The starting design is a helical minibinder of 67 residues with no reliably predicted position on its target, a DUF2147 domain-containing protein from Flavobacteriales.

Target sequence: MKPLTKHAKKSFILLTLILTVLGTGQIQAQGFSPKDLDGNWTRNDGMMISISGTGTFEEGGNALVMSVGQSGWPASTAHYAFKYREIKYVQGNTWKGINYRHRTETNARVKDGEAIFVMSNDKKSFKASGYTYIKN

Starting design: DDDAEEEFEELKDELAERLGLSEEEAERIVKEAKRDAAKVVEELKPKFKSAEDMIVLGKFLKALKKL

Co-folded model of the target and the binder:
């Protein structure tokens, strides 16, 4: 007669299954990796950025402005500034980082809160800060 | 401007040291960056070991543009 051992066995199996599921770590989205945001992108007003290090830099990736397009950023001083910094993978098709905007009064880029990056399933576009970026 | 040229030369040397570029490679990169900075960024990306390398590249490109 094994009523107590049977209950203990079921509890152990359930706990093991829970620990196994909880111990699988962070779930990465099928078909996405942290490096998928790296690359060259053009947003809908023509600003072009080069993103590097999203899967490799400990501090997170960065987006270097290669052309200001019609963004309102001044070409003479804002090329090769950063549009985004500390870009880190969150989960699924999503990254987050620090947004910068141009402040005309000081002719400088200033922190402007958090940016959330949401990539399309085909990896040819992402949305951030109300803009759509298309892969070059 | 003497200050702009000095800043540029210092950044070129720092970039070369960080990315393991010879003097010849660094001078080629300068010439290429004058023609097409985006192509230079793509060429150098595999050599980045940290975000600081990318920051130095950005400063180098900005300093070159001032010349």
């Amino acid at each position: 007669m094994k009523p107590l051992t049977k209950h203990a066995k079921k509890s152990f199996i359930l706990l093991t299954l829970i620990l196994t599921v909880l111990g699988t770590g962070q779930i990465q989205a099928q078909g996405f990796s942290p490096k998928d945001l790296d690359g060259n992108w053009t947003r809908n007003d023509g600003m072009m950025i080069s993103i590097s290090g999203t899967g490799t830099f400990e501090e997170g990736g960065n987006a270097l402005v290669m052309s200001v397009g019609q963004s309102g950023w001044p070409a003479s001083t804002a090329h090769y500034a950063f549009k985004y910094r500390e870009i880190k993978y969150v989960q699924g098709n999503t990254w987050k980082g620090i947004n910068y905007r141009h402040r005309t009064e000081t002719n400088a880029r200033v922190k402007d809160g958090e940016a959330i990056f949401v990539m399309s399933n085909d990896k040819k576009s992402f949305k951030a800060s109300g803009y759509t970026y298309i892969k070059n | 401007d003497d200050d702009a040229e000095e800043e540029f030369e210092e950044l070129k040397d720092e970039l070369a040291e960080r990315l393991g570029l010879s003097e010849e490679e660094a001078e080629r990169i300068v010439k290429e960056a004058k023609r097409d900075a985006a192509k230079v960024v793509e060429e150098l990306k595999p050599k980045f070991k940290s975000a600081e390398d990318m920051i130095v590249l950005g400063k180098f490109l900005k300093a070159l543009k001032k010349l």

Every structure and binding outcome here is computed, and none is measured. Each trial mutates the binder and compares it with the baseline, the best design so far. While a design lacks a settled pose, its residues have no assignable contacts.

Trial 1. F48 lies in the binder loop between helices 3 and 4. After F48M, how well does the design bind?

Result: Probably about as well as before, so F48 stays. The methionine rests against target F57, a hydrophobic contact that brings no evident advantage.

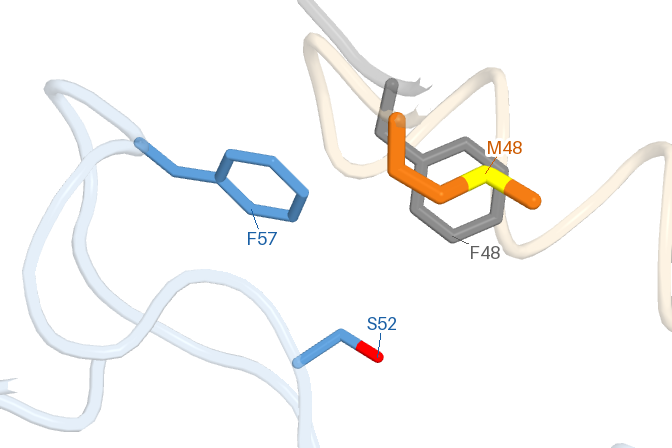
F48M beside target S52 and F57, with the old side chain gray, the new one orange and target residues blue. Dashes in these pictures mark polar contacts in a single prediction; a bond that most other predictions lack is treated as absent in the text.

Trial 2. Binder A37 sits in helix 3, with no defined partner. Is there any binding penalty from A37P?

Result: None is predicted, and no bonus either. Proline tends to disturb helices, but the pose remains too uncertain to interpret. A37 stays.

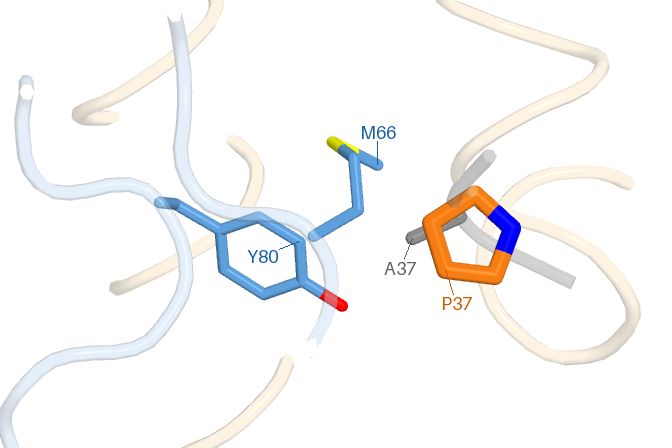
A37P with target M66 and Y80.

Trial 3. Binder E42 is also in helix 3. What does E42D do to affinity?

Result: Predicted affinity holds steady, and the baseline stands. Aspartate keeps the charge on a shorter side chain and hydrogen-bonds to target N40, without apparent benefit.

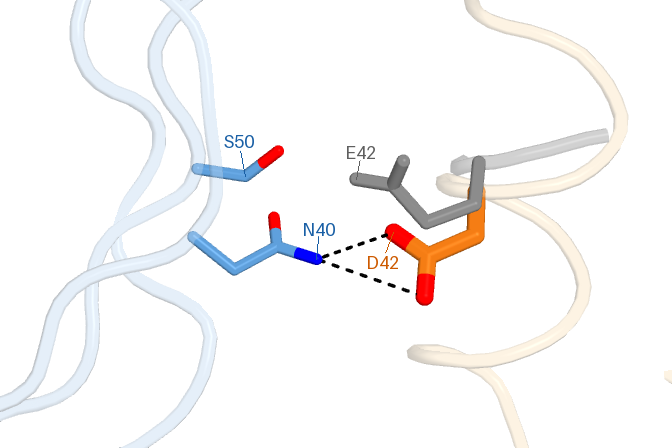
E42D with target N40 and S50.

Trial 4. Back in the binder loop, F48Y adds a hydroxyl to the ring. Does it improve binding?

Result: No, it is predicted to be roughly neutral. The design still finds no definite placement, and F48 stays.

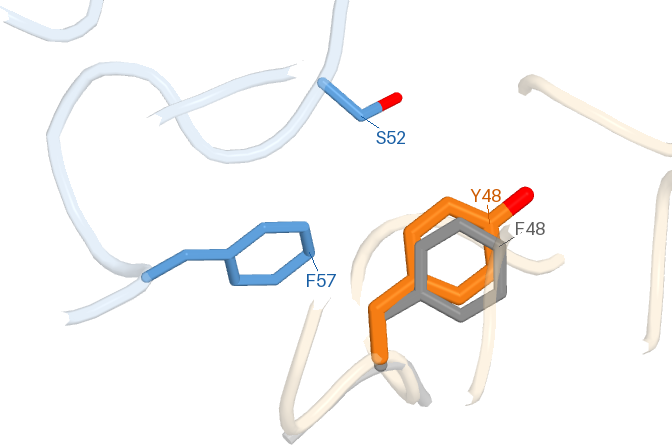
F48Y with target S52 and F57.

Trial 5. Binder A51 and L61 are nonpolar residues in helix 4. How does A51D + L61N compare with the baseline in affinity?

Result: It is predicted to fall short and is dropped. There is no dependable pose, and this trial cannot separate the two mutations.

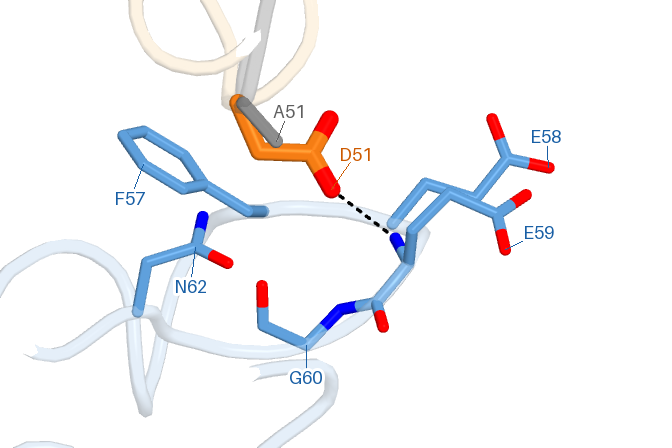
A51D with target F57, E58, E59, G60 and N62.

Trial 6. L61E puts a negative charge in binder helix 4. Does it weaken the interaction?

Result: Yes, the modelled interaction weakens, so L61 stays. Losing a hydrophobic side chain may be the cost, though the pose is too uncertain to confirm this.

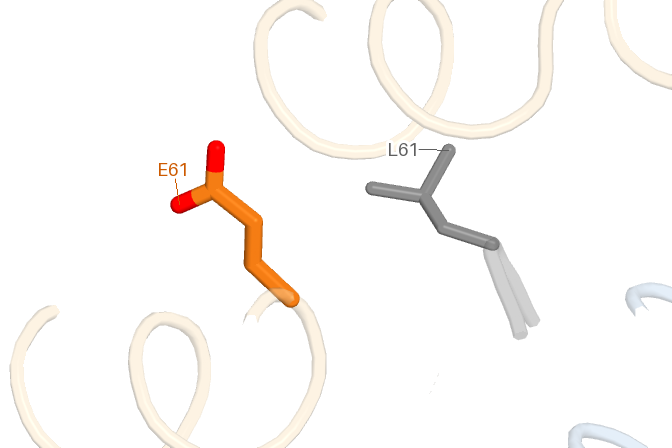
L61E, with the old binder laid onto the new pose and no target residue near enough to draw.

Trial 7. Binder K45, in helix 3, has no assigned contacts. After K45Y, how well does the design bind?

Result: Probably much as before. The tyrosine lies against target S52, apparently adding little, and is not kept.

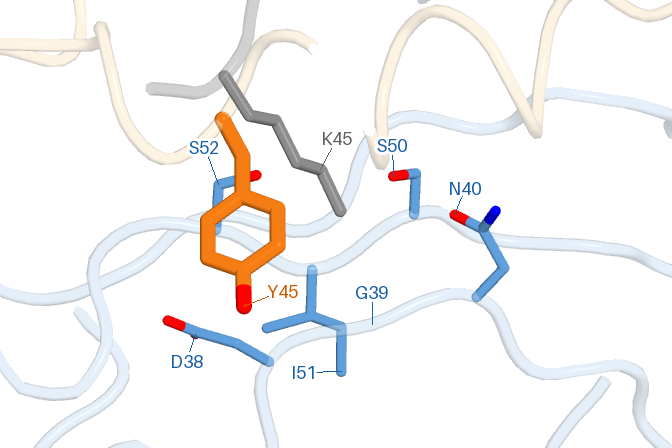
K45Y with target D38, G39, N40, S50, I51 and S52.

Trial 8. V41T swaps a methyl for a hydroxyl in binder helix 3. Does it carry a binding penalty?

Result: Neither a penalty nor a bonus is predicted, and V41 stays. Threonine only grazes target S50 and M66, and its resemblance to valine in shape may explain the tolerance.

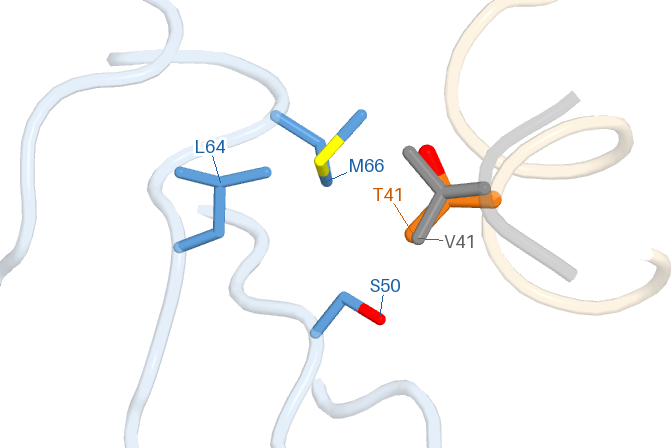
V41T with target S50, L64 and M66.

Trial 9. L61I moves a side-chain branch closer to the backbone of binder helix 4. What does it do to affinity?

Result: It lowers predicted affinity and is dropped. No clear pose emerges, but since isoleucine is also hydrophobic, leucine's shape or greater preference for helices may matter.

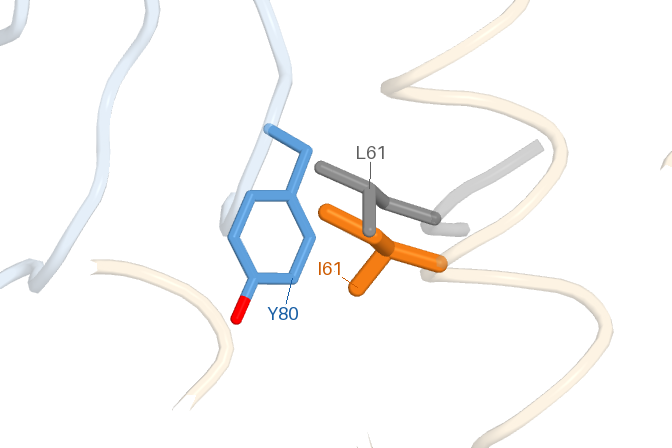
L61I with target Y80.

Trial 10. Binder S50 ends the loop and A51 begins helix 4. Does S50M + A51I improve binding?

Result: No, predicted binding worsens, and the baseline stands. Both mutations add hydrophobic bulk, but the pose is unresolved and neither can be blamed individually.

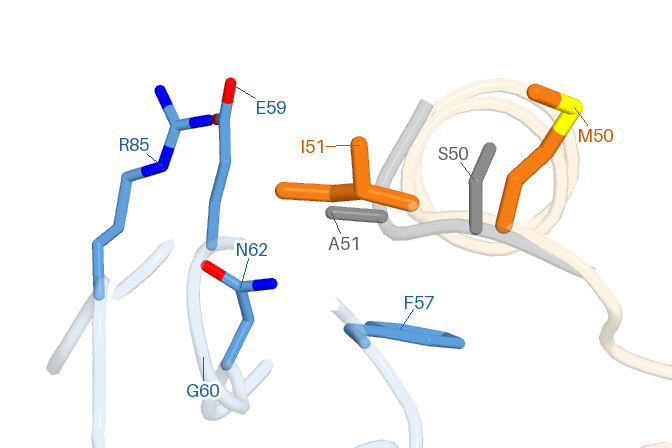
S50M + A51I with target F57, E59, G60, N62 and R85.

Trial 11. L61N places a polar amide in binder helix 4, this time alone. How does its affinity compare with the baseline's?

Result: It falls short in the prediction, again without a settled pose, and L61 stays. This mutation could account for the loss in trial 5, leaving the effect of A51D unknown.

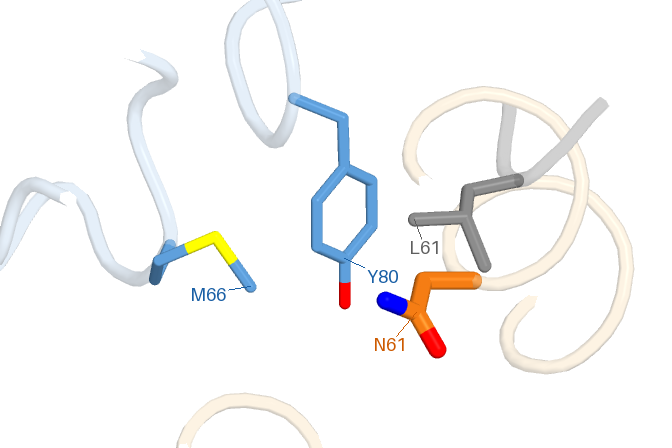
L61N with target M66 and Y80.

Trial 12. Binder A51 has no defined partner at the start of helix 4. Does A51S weaken the interaction?

Result: No, the predicted interaction tightens greatly, and this becomes the baseline. The design now has a defined pose, with the serine lying against target E59 and hydrogen-bonding to target N62 and the backbone of G60. A small hydroxyl-bearing side chain probably suits this polar patch and helps fix the helix in place.

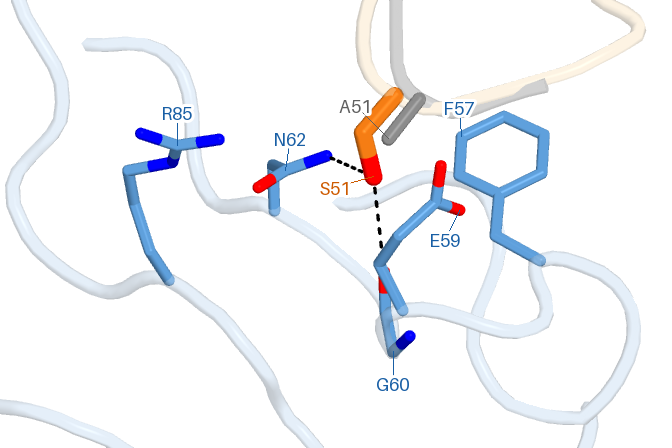
A51S with target F57, E59, G60, N62 and R85.

Trial 13. Binder K49, in the loop, only brushes target F57. After K49V, how well does the design bind?

Result: Probably better than before, and K49V joins the baseline. Valine makes similarly faint contact with target F57, so the contacts do not explain the gain.

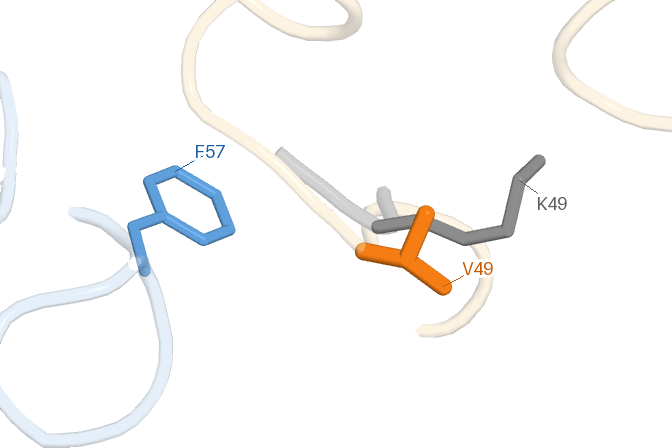
K49V with target F57.

Trial 14. Binder L61 now rests against target Y80. Is there any binding penalty from L61F?

Result: Yes, a large one is predicted, so L61 stays. The ring reaches target L64 and M66 as well as Y80, and binder A38 gains contact with target M66. However, binder K45 loses its hydrogen bonds to target N40 and S50, and binder M54 loses its packing against target L64. The larger ring may shift this baseline away from useful contacts.

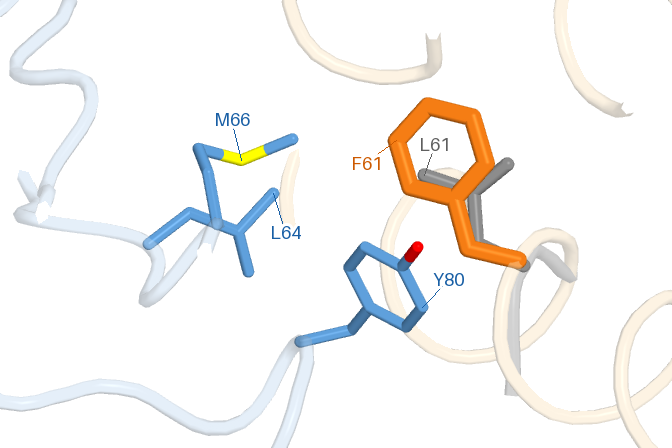
L61F with target L64, M66 and Y80.

Trial 15. Binder K45 hydrogen-bonds to target strand residues N40 and S50. What does K45R do to affinity?

Result: It raises predicted affinity and joins the baseline. Arginine keeps both bonds, adds others to target S52 and the I51 backbone, and lies against target D38, G39 and S52. Its broad guanidinium group probably serves this cluster of acceptors better than lysine's single amine.

Elsewhere, binder A38 gains a backbone hydrogen bond to target N40 and contact with target M48 and M66. The bonds from binder E42 to target N40 and from binder S51 to target N62 are lost.

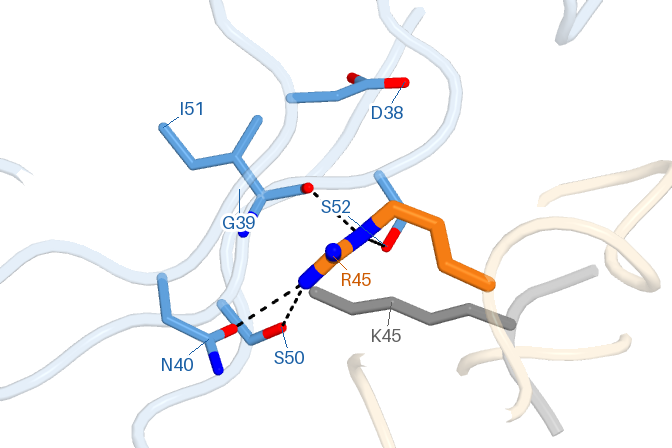
K45R with target D38, G39, N40, S50, I51 and S52.

Trial 16. Binder V49 skims target F57, while binder G58, in helix 4, scarcely reaches target L64 and Y80. Does V49K + G58A improve binding?

Result: Yes, predicted binding improves, and both mutations enter the baseline. The restored lysine still only skims target F57, while the alanine meets target F82. Binder S51 regains its bond to target N62, and binder M54 loses its packing against target L64. Alanine may fill a small gap and steady the helix, but G58A is not tested alone, so the credit belongs to the pair.

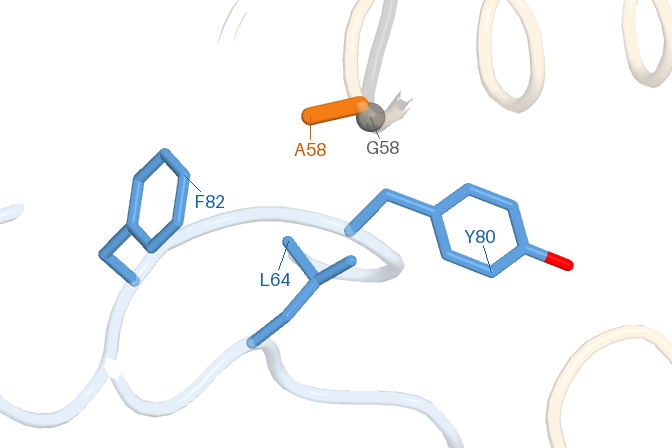
G58A with target L64, Y80 and F82.

Trial 17. Binder L61 still lies against target Y80. How does L61F compare with the present baseline in affinity?

Result: The prediction is a close match, and L61 stays. The ring again contacts target L64, M66 and Y80, and binder A58 gains contact with target L64. Unlike in trial 14, no contacts are lost elsewhere, which suggests that the revised interface accommodates the bulk without profiting from it.

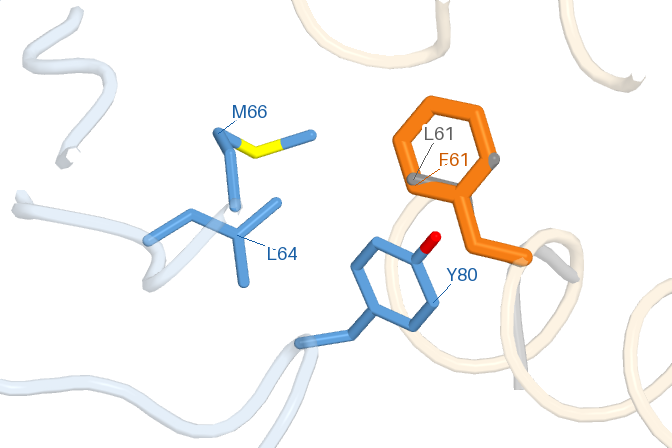
L61F beside target L64, M66 and Y80.

Trial 18. Binder K39, in helix 3, makes only glancing contact with target N40. Does K39E weaken the interaction?

Result: No, the modelled interaction is essentially unaffected, and K39 stays. Glutamate finds no lasting partner, so the position is probably too peripheral for charge reversal to matter.

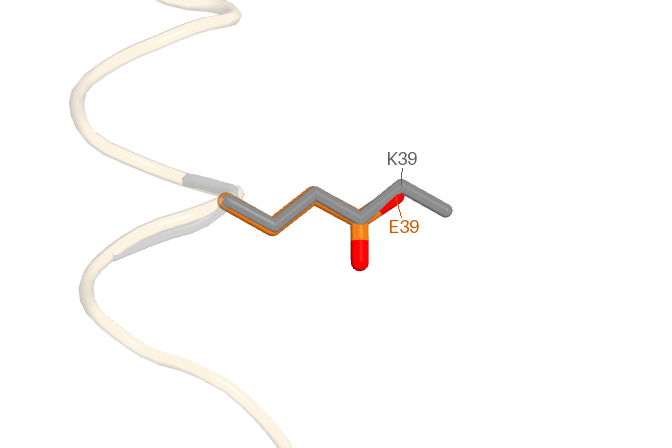
K39E, with no target residue near enough to draw.

The best design comes from trial 16 and carries K45R + A51S + G58A, with position 49 back to lysine. It has a confidently modelled interface and is predicted to bind far better than the start.

Final design: DDDAEEEFEELKDELAERLGLSEEEAERIVKEAKRDAAKVVEELRPKFKSSEDMIVLAKFLKALKKL

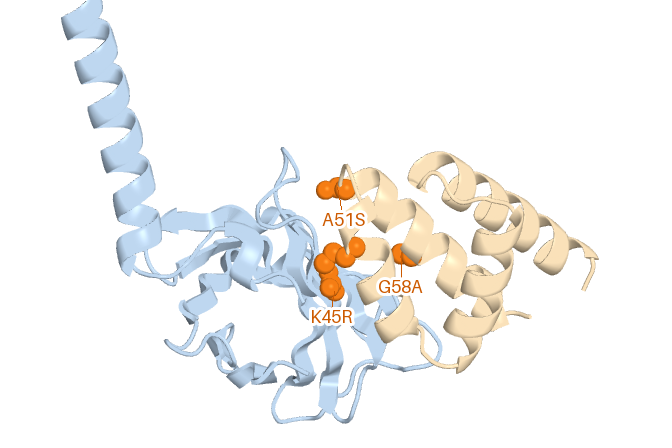
The final complex, with the target pale blue, the binder pale orange and the side chains that differ from the start as orange spheres.

The predictions favor a binder that combines hydrogen bonds with close hydrophobic packing. On helix 3, they favor arginine at 45 to bond with target N40, S50, S52 and the I51 backbone. Small nonpolar residues support it: binder A37 meets target Y80, while binder A38 and V41 cover the area around target M66. In the loop, binder F48 lies against target S52 and F57.

On helix 4, the predictions favor serine at 51, bonded to target N62. Binder M54, I55 and A58 form a hydrophobic surface against target F82, binder L61 and K62 contact target Y80, and binder K65 bonds to target H79 and the A75 backbone.

The clearest thing to avoid is replacing binder L61: glutamate, asparagine and isoleucine all lower predicted affinity in the starting design, and phenylalanine is at best neutral later. The bulky S50M + A51I pair is also disfavored, as is extra packing that comes at the expense of the hydrogen bonds from binder position 45.